Side-chain replacements in a minibinder against a metal-binding protein

The starting design was a minibinder of 66 residues that lay against its target, a metal-binding protein, by way of its second helix, the following loop and its third strand. Every binding effect described here, like every structure, was predicted by computation and was not measured.

Target sequence: MGERTEILVCIKCKRGTDVTDDGERPGQRLFDELQARGLPEGLDLRAVECLQNCDSGCSVALRGGGDKWTYLYGNLHEASHLDTLIEGAALYHETSDGLIPWRTRPEHFKRNCIARIPPLEDNNG

Starting design: GHHHGGYHYLHIVFPKMNKREAREFFERLRQDSFLRKYADNFLADVDEMEPDEPLPYQVLAIEVRQ

Predicted starting complex, target first:
Amino acid sequence: MGERTEILVCIKCKRGTDVTDDGERPGQRLFDELQARGLPEGLDLRAVECLQNCDSGCSVALRGGGDKWTYLYGNLHEASHLDTLIEGAALYHETSDGLIPWRTRPEHFKRNCIARIPPLEDNNG
Amino acid sequence: GHHHGGYHYLHIVFPKMNKREAREFFERLRQDSFLRKYADNFLADVDEMEPDEPLPYQVLAIEVRQ
């Protein structure tokens, strides 16, 4: 359990709603609620301002370093998916390559994966 | 504004497929050396699917350098 897992939350997400800039953004609310909940050991929370996700709702990236793939998940809502995200991130943390086994993967993660991004280092080019 | 050299993503949208169709599709995809790592990543999911279980709508984002 050497490497840590980062949960990168897009705080500029509007989820397609008409919101003001005074802190009613769903992405910022998702971040704040995750931070208030407290994460399991080994998981770190990070705010980012852009994940290039125009119409997928709130999105996060799970990143673990080393040989782990990075996964972007979308359509997240702070009222509905907080537990799912925390549980899914913990499952991601326990993998060697970032791929949560299909049988244990939360249904939301099966249906709302925006991108699978390989580790930066190429194998055999 | 200035244009910076950077990464672009090619998004490939896959149709809904059952296990047999998905395996055949990704096995063909893995014949390309660049796409092999992506195909193998998807095949790991396919190997665990039930025969009649549909693979949900999938998007593959491929980083393309300029």

Most of the starting contacts came from the binder's second helix. K37 formed a salt bridge with target D122, and Y38 rested on target W69 and P118. N41 also touched W69 and hydrogen-bonded to target Y71 and R116, while F42 lay against that same arginine. D45 paired with target R105 and R116 and touched target W102. E48 met W102 as well and hydrogen-bonded to the target backbone at W102 and R103. In the binder's loop, M49 and E53 leaned on target W102, and P56 on target R111. From the third strand, Q58 made a further hydrogen bond to target R116.

Each design was made from the current lead, meaning the best design up to that point, and was compared with it. The starting design was the first lead.

(1) K37R, in the binder's second helix, scored about level with the current lead. The lysine had formed a salt bridge with target D122, whereas the arginine paired with the neighboring E121 and lay against both that residue and target P118. Elsewhere, binder E48 lost its hydrogen bond to the backbone of target R103. Both side chains are long and positively charged, and trading one acidic partner for another apparently made little net difference. The replacement was not carried forward.

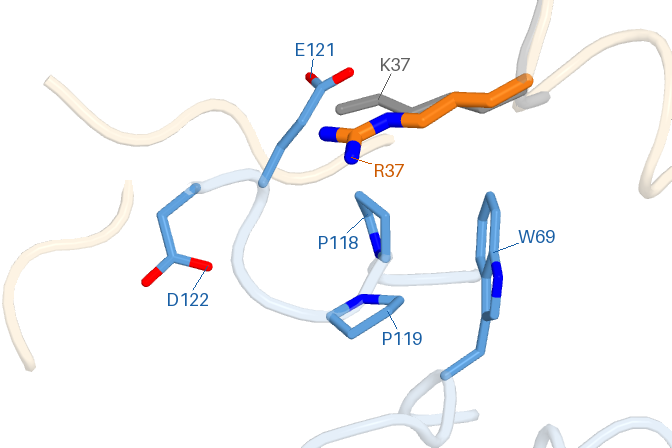
K37R is shown with the old side chain in gray, the new one in orange, and target W69, P118, P119, E121 and D122 in blue. In every panel, a dashed line is a polar contact in that particular model; the description keeps to bonds found in a majority of the models.

(2) F42E, farther along the same helix, was strongly disfavored by the calculation. The phenylalanine had rested against target R116, an arrangement that suits an aromatic ring and a flat, charged arginine group. Although glutamate could in principle pair with an arginine, this design could not be placed on the target with confidence, so no new contacts could be assigned. The result suggested that an opposite charge was no substitute for the ring's packing.

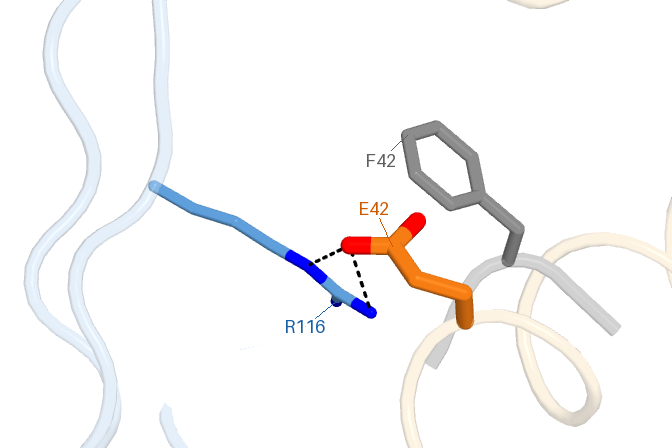
F42E is shown beside target R116.

(3) With D45M, also in the second helix, predicted affinity decreased sharply. The aspartate had bridged target R105 and R116 while touching target W102. Methionine offers a flexible nonpolar chain that might suit a tryptophan, but it cannot form either salt bridge. No reliable bound arrangement emerged, and the lost charge pairing was a likely, though inferred, cause.

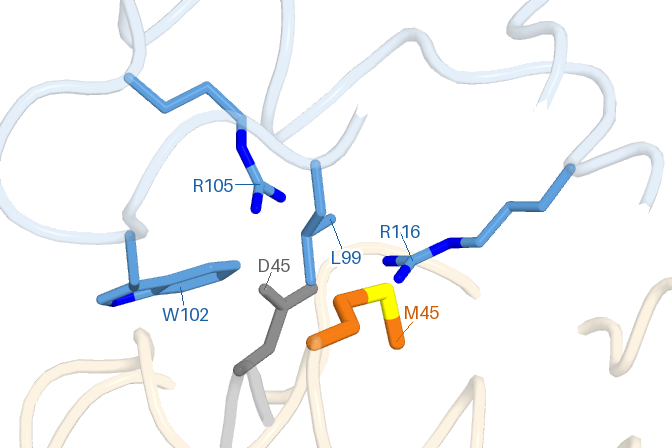
D45M is shown laid onto the earlier design's pose, with target L99, W102, R105 and R116.

(4) The design carrying K37W scored far below the current lead. A bulky, neutral ring took the place of the helix lysine that had paired with target D122, and the binder's position on the target became uncertain. Since arginine had been tolerated here, the position seemed to call for a flexible, positive side chain near the target's acidic E121 and D122. The effects of losing charge and adding bulk could not be separated.

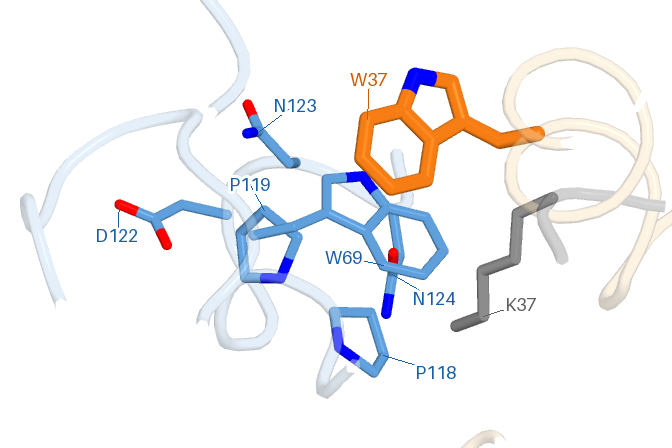
K37W is shown with target W69, P118, P119, D122, N123 and N124.

(5) Q58V, in the binder's third strand, was disfavored by the calculation. The glutamine had reached target R116 with a hydrogen bond. Valine generally suits a strand, but its short, nonpolar side chain cannot make such a bond. The model gave no dependable placement for this design, so the missing polar contact remained only a plausible explanation. Q58 was kept.

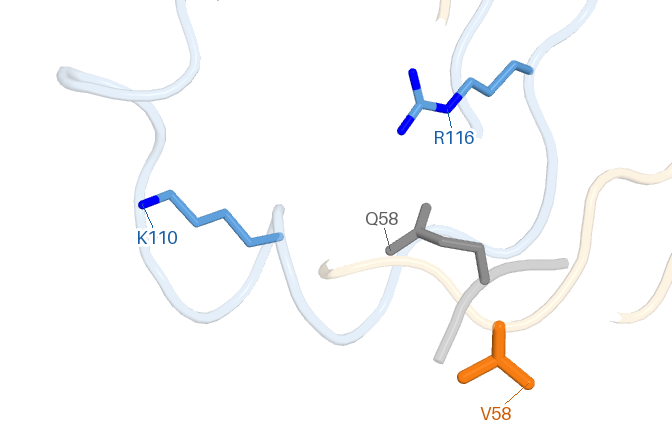
Q58V is superimposed on the earlier design's pose, next to target K110 and R116.

(6) Predicted affinity fell steeply with D45L. Leucine is branched much like aspartate, but it has no charge to offer target R105 and R116, the two salt-bridge partners of this helix position. As with methionine, the complex could not be modelled with confidence. A roughly similar shape appeared insufficient without the carboxylate.

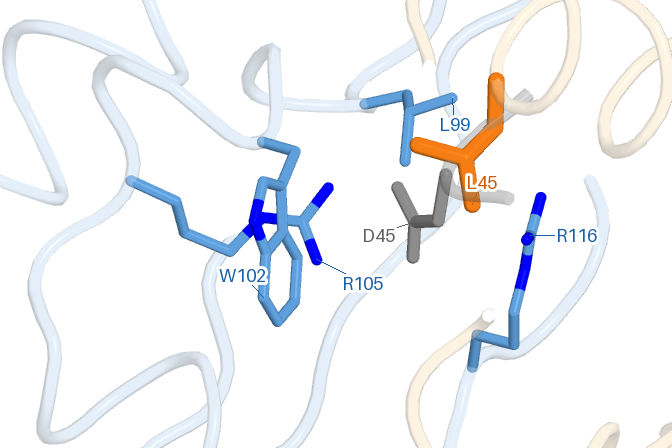
D45L is shown among target L99, W102, R105 and R116.

(7) N41L, in the second helix, scored far below the current lead. The asparagine had touched target W69 and hydrogen-bonded to target Y71 and R116. Leucine is of comparable size and might still cover a tryptophan, but its side chain can neither donate nor accept a hydrogen bond. No trustworthy binding geometry was found, which was consistent with an important role for the polar contacts.

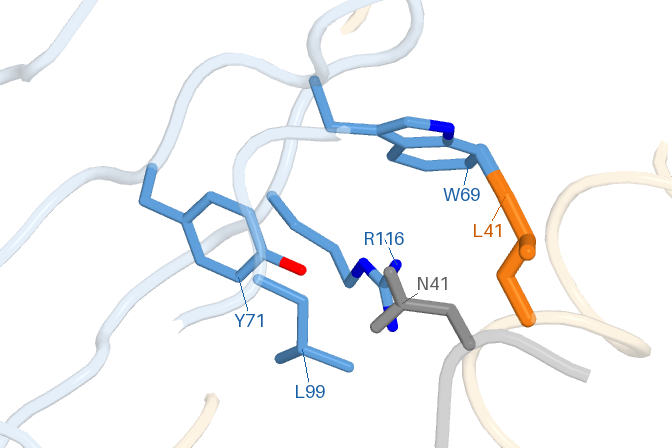
N41L is shown with target W69, Y71, L99 and R116.

(8) The calculation strongly disfavored D45W. The replacement removed the helix's salt bridges to target R105 and R116 and introduced the largest of the aromatic side chains. Tryptophan can stack on arginines or on another tryptophan such as target W102, but the binder had no well-defined position from which to judge this. Any such stacking apparently could not make up for losing a small, charged group.

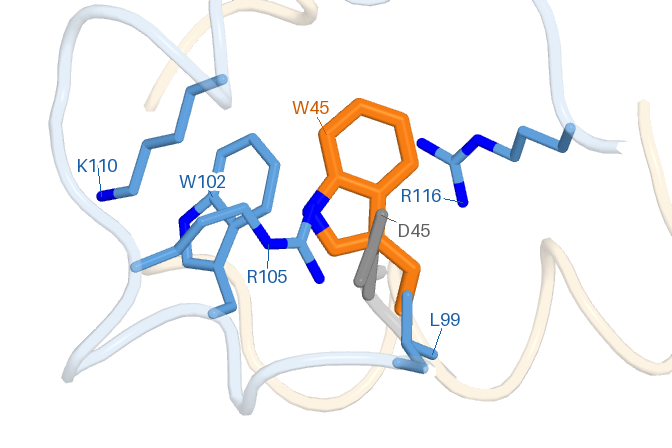
D45W is overlaid on the earlier design's pose, with target L99, W102, R105, K110 and R116.

(9) D45Y brought a large decrease in predicted affinity. Tyrosine has a hydroxyl that can hydrogen-bond, but it lacks the charge with which aspartate had engaged target R105 and R116, and the bound arrangement was again unresolved. Methionine, leucine, tryptophan and tyrosine differ widely in shape, yet all are neutral and larger than aspartate. Their shared outcome pointed to a need for negative charge, small size or both.

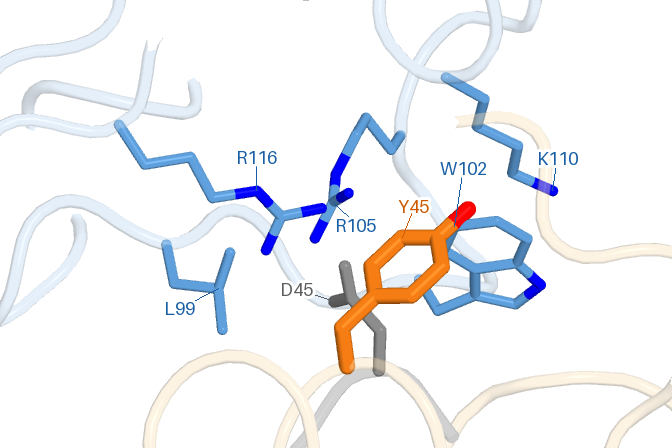
D45Y is placed on the earlier design's pose, near target L99, W102, R105, K110 and R116.

(10) E48D, at the end of the second helix, left predicted affinity essentially unchanged. The glutamate had hydrogen-bonded to the target backbone at W102 and R103. The shorter aspartate still touched W102 and had a backbone hydrogen bond with R103, but none with W102. The binder also shifted, bringing its P56 against target K110 and its Y57 against target W102, with a hydrogen bond from Y57 to target R116. These gains may have offset the loss. The replacement was not adopted.

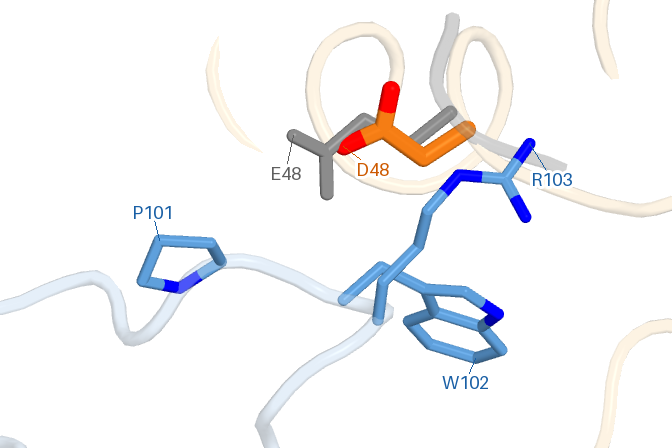
E48D is shown alongside target P101, W102 and R103.

(11) L55M, in the binder's loop, was neither favored nor disfavored by the calculation. Neither the leucine nor the methionine kept up a consistent contact with the target. Elsewhere, binder Q58 gained a hydrogen bond to the backbone of target K110, while binder E48 lost its bond to the backbone of target R103. The neutral outcome fitted an exchange of similar nonpolar residues at a loosely engaged position, and L55 stayed.

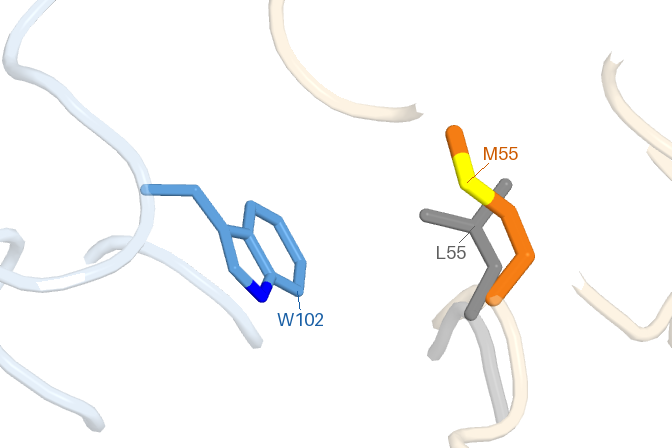
L55M is shown with target W102.

(12) The N41Q design scored far below the current lead, which was still the starting design. Glutamine has the same amide group as the asparagine that had bonded to target Y71 and R116 beside W69, but carries it one carbon farther from the helix. The calculation did not settle on a credible complex. Taken with N41L, this implied that the position needed both a polar group and the short reach of asparagine.

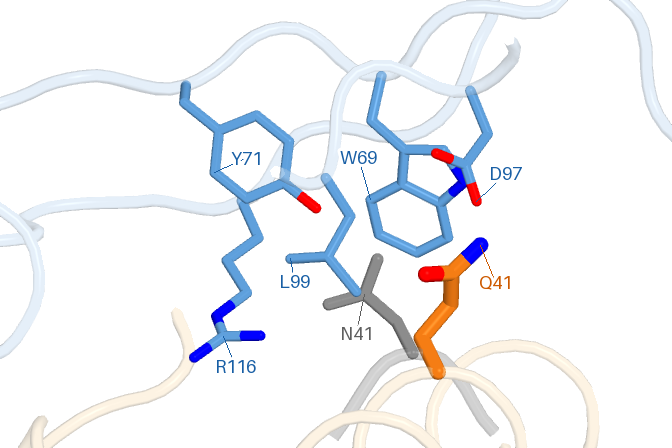
N41Q is shown laid onto the earlier design's pose, with target W69, Y71, D97, L99 and R116.

(13) With V59I, in the third strand, predicted affinity increased. The valine had only grazed target I114. The isoleucine lay against target A115, and its backbone hydrogen-bonded to the backbone of target I114 and R116, as occurs between paired strands. Both residues are branched close to the main chain and suit a strand. Because the new bonds did not involve the side chain, the extra methyl group probably acted indirectly, helping to seat the binder's strand against the target's. This design became the current lead.

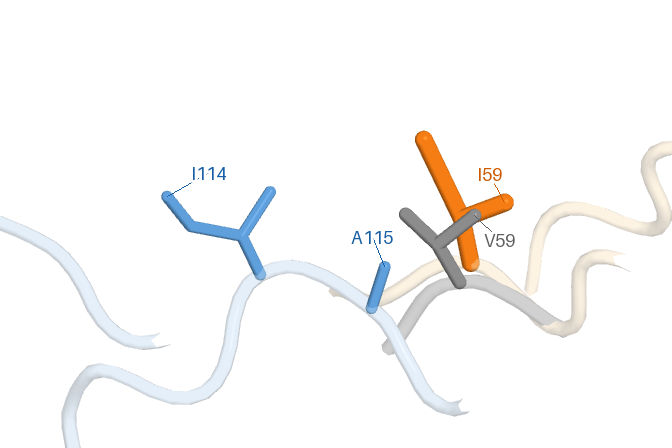
V59I is shown with target I114 and A115, the old binder being laid onto the new pose.

(14) E63Q, farther along the third strand, scored above the current lead. Glutamate and glutamine both rested on target L120, so the contacts did not explain the difference. One possibility was that a neutral amide was better tolerated beside a nonpolar leucine that is followed in the target by the acidic E121 and D122. The replacement was kept, and the lead now carried V59I+E63Q.

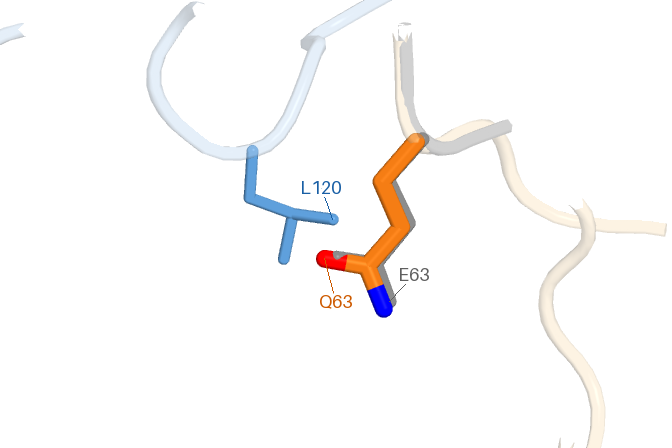
E63Q is shown next to target L120.

(15) P54S, in the binder's loop, was favored by the calculation. The position had little direct contact in either form, the proline brushing target R111 and the serine brushing target W102. The adjacent binder residue E53, however, gained a salt bridge with target K110. Proline restricts the backbone, and its removal may have let the loop turn E53 toward the lysine. The current lead became V59I+E63Q+P54S.

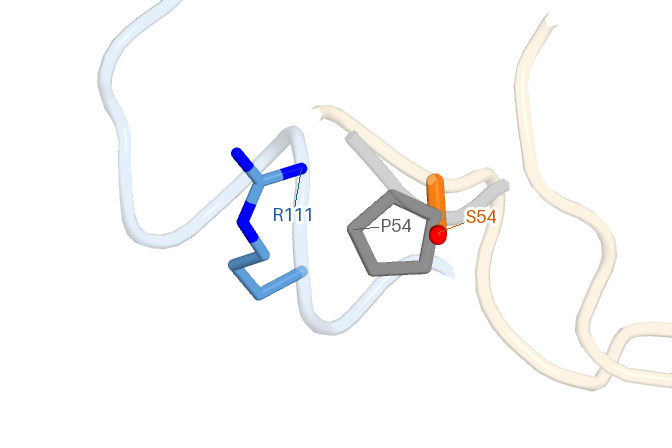
P54S is shown with target R111.

(16) Predicted affinity decreased greatly with F42W, in the second helix. The tryptophan lay against target R116 as the phenylalanine had, but contacts changed on either side. Binder K37 lost the salt bridge that it made with target E121 in the current lead and came to rest on target W69 and P118. Binder E48 no longer leaned on target R103, and binder E53 was no longer close to the like-charged target E107, a change that alone would be expected to help. The larger ring may have disturbed the seating of the helix. Together with F42E, this suggested a preference for a ring the size of phenylalanine, which was retained.

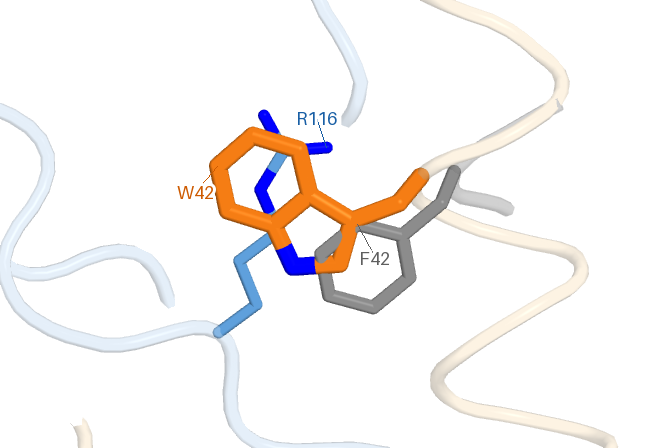
F42W is shown beside target R116.

(17) Q58R, in the third strand, was strongly disfavored by the calculation. Where the glutamine had hydrogen-bonded to target R116, the arginine put a second positive charge close to it. Binder E48 lost its packing and backbone hydrogen bond with target R103, and binder E53 lost its salt bridge with target K110. A new salt bridge between binder R65 and target D122 evidently did not compensate. Both Q58V and Q58R gave up the amide that suited R116, and charge repulsion probably added to the cost here. The replacement was not kept.

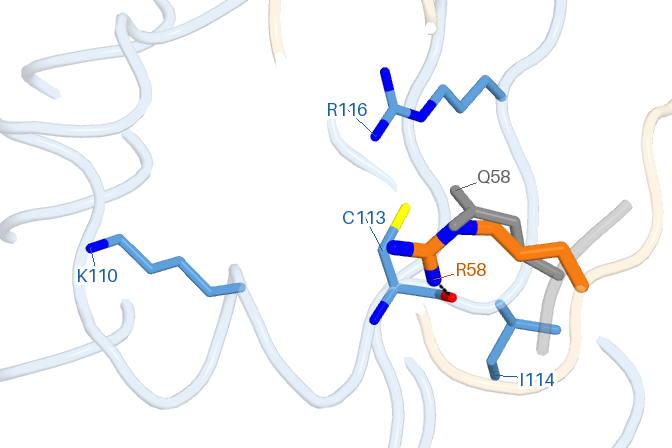
Q58R is shown with target K110, C113, I114 and R116.

The best design overall was design 15, which carried P54S+V59I+E63Q. It scored far above the starting design, and its interface was predicted with confidence.

Final design: GHHHGGYHYLHIVFPKMNKREAREFFERLRQDSFLRKYADNFLADVDEMEPDESLPYQILAIQVRQ

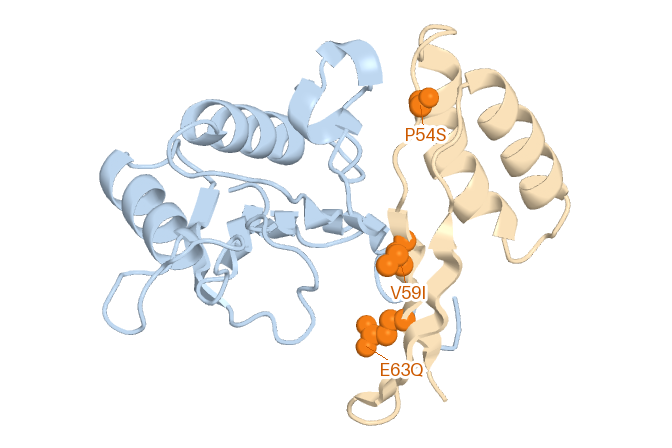
The whole final complex is shown with the target in pale blue, the binder in pale orange, and the side chains that differ from the start as orange spheres.

Taken together, the predictions favored a binder organized around target R116, which was met by binder N41, F42, D45 and Q58. They preferred a short amide at 41 for hydrogen bonds to target Y71 and R116, a phenyl ring at 42, a small acid at 45 to bridge target R105 and R116, and a neutral hydrogen-bonding residue at 58. Every replacement tried at these positions lowered predicted affinity. Around this center in the final model, binder Y38 and L60 covered target W69 and P118, while binder D45, E48, M49, E53 and L55 gathered around target W102. Of these, Y38, M49, E53 and L60 were never varied, so their preferences remained open.

In the third strand, the predictions favored isoleucine over valine at 59, with the backbones of binder I59 and A61 pairing with the target strand that holds I114 and R116. They also favored glutamine over glutamate at 63, which shared target L120 with binder Y7, and serine over proline at 54 in the loop. They accepted lysine or arginine at 37, either acid at 48, and leucine or methionine at 55. The choices they weighed against were tryptophan at 37, a nonpolar or longer side chain at 41, an acid or a larger ring at 42, a larger neutral residue at 45, and a short nonpolar or positively charged residue at 58.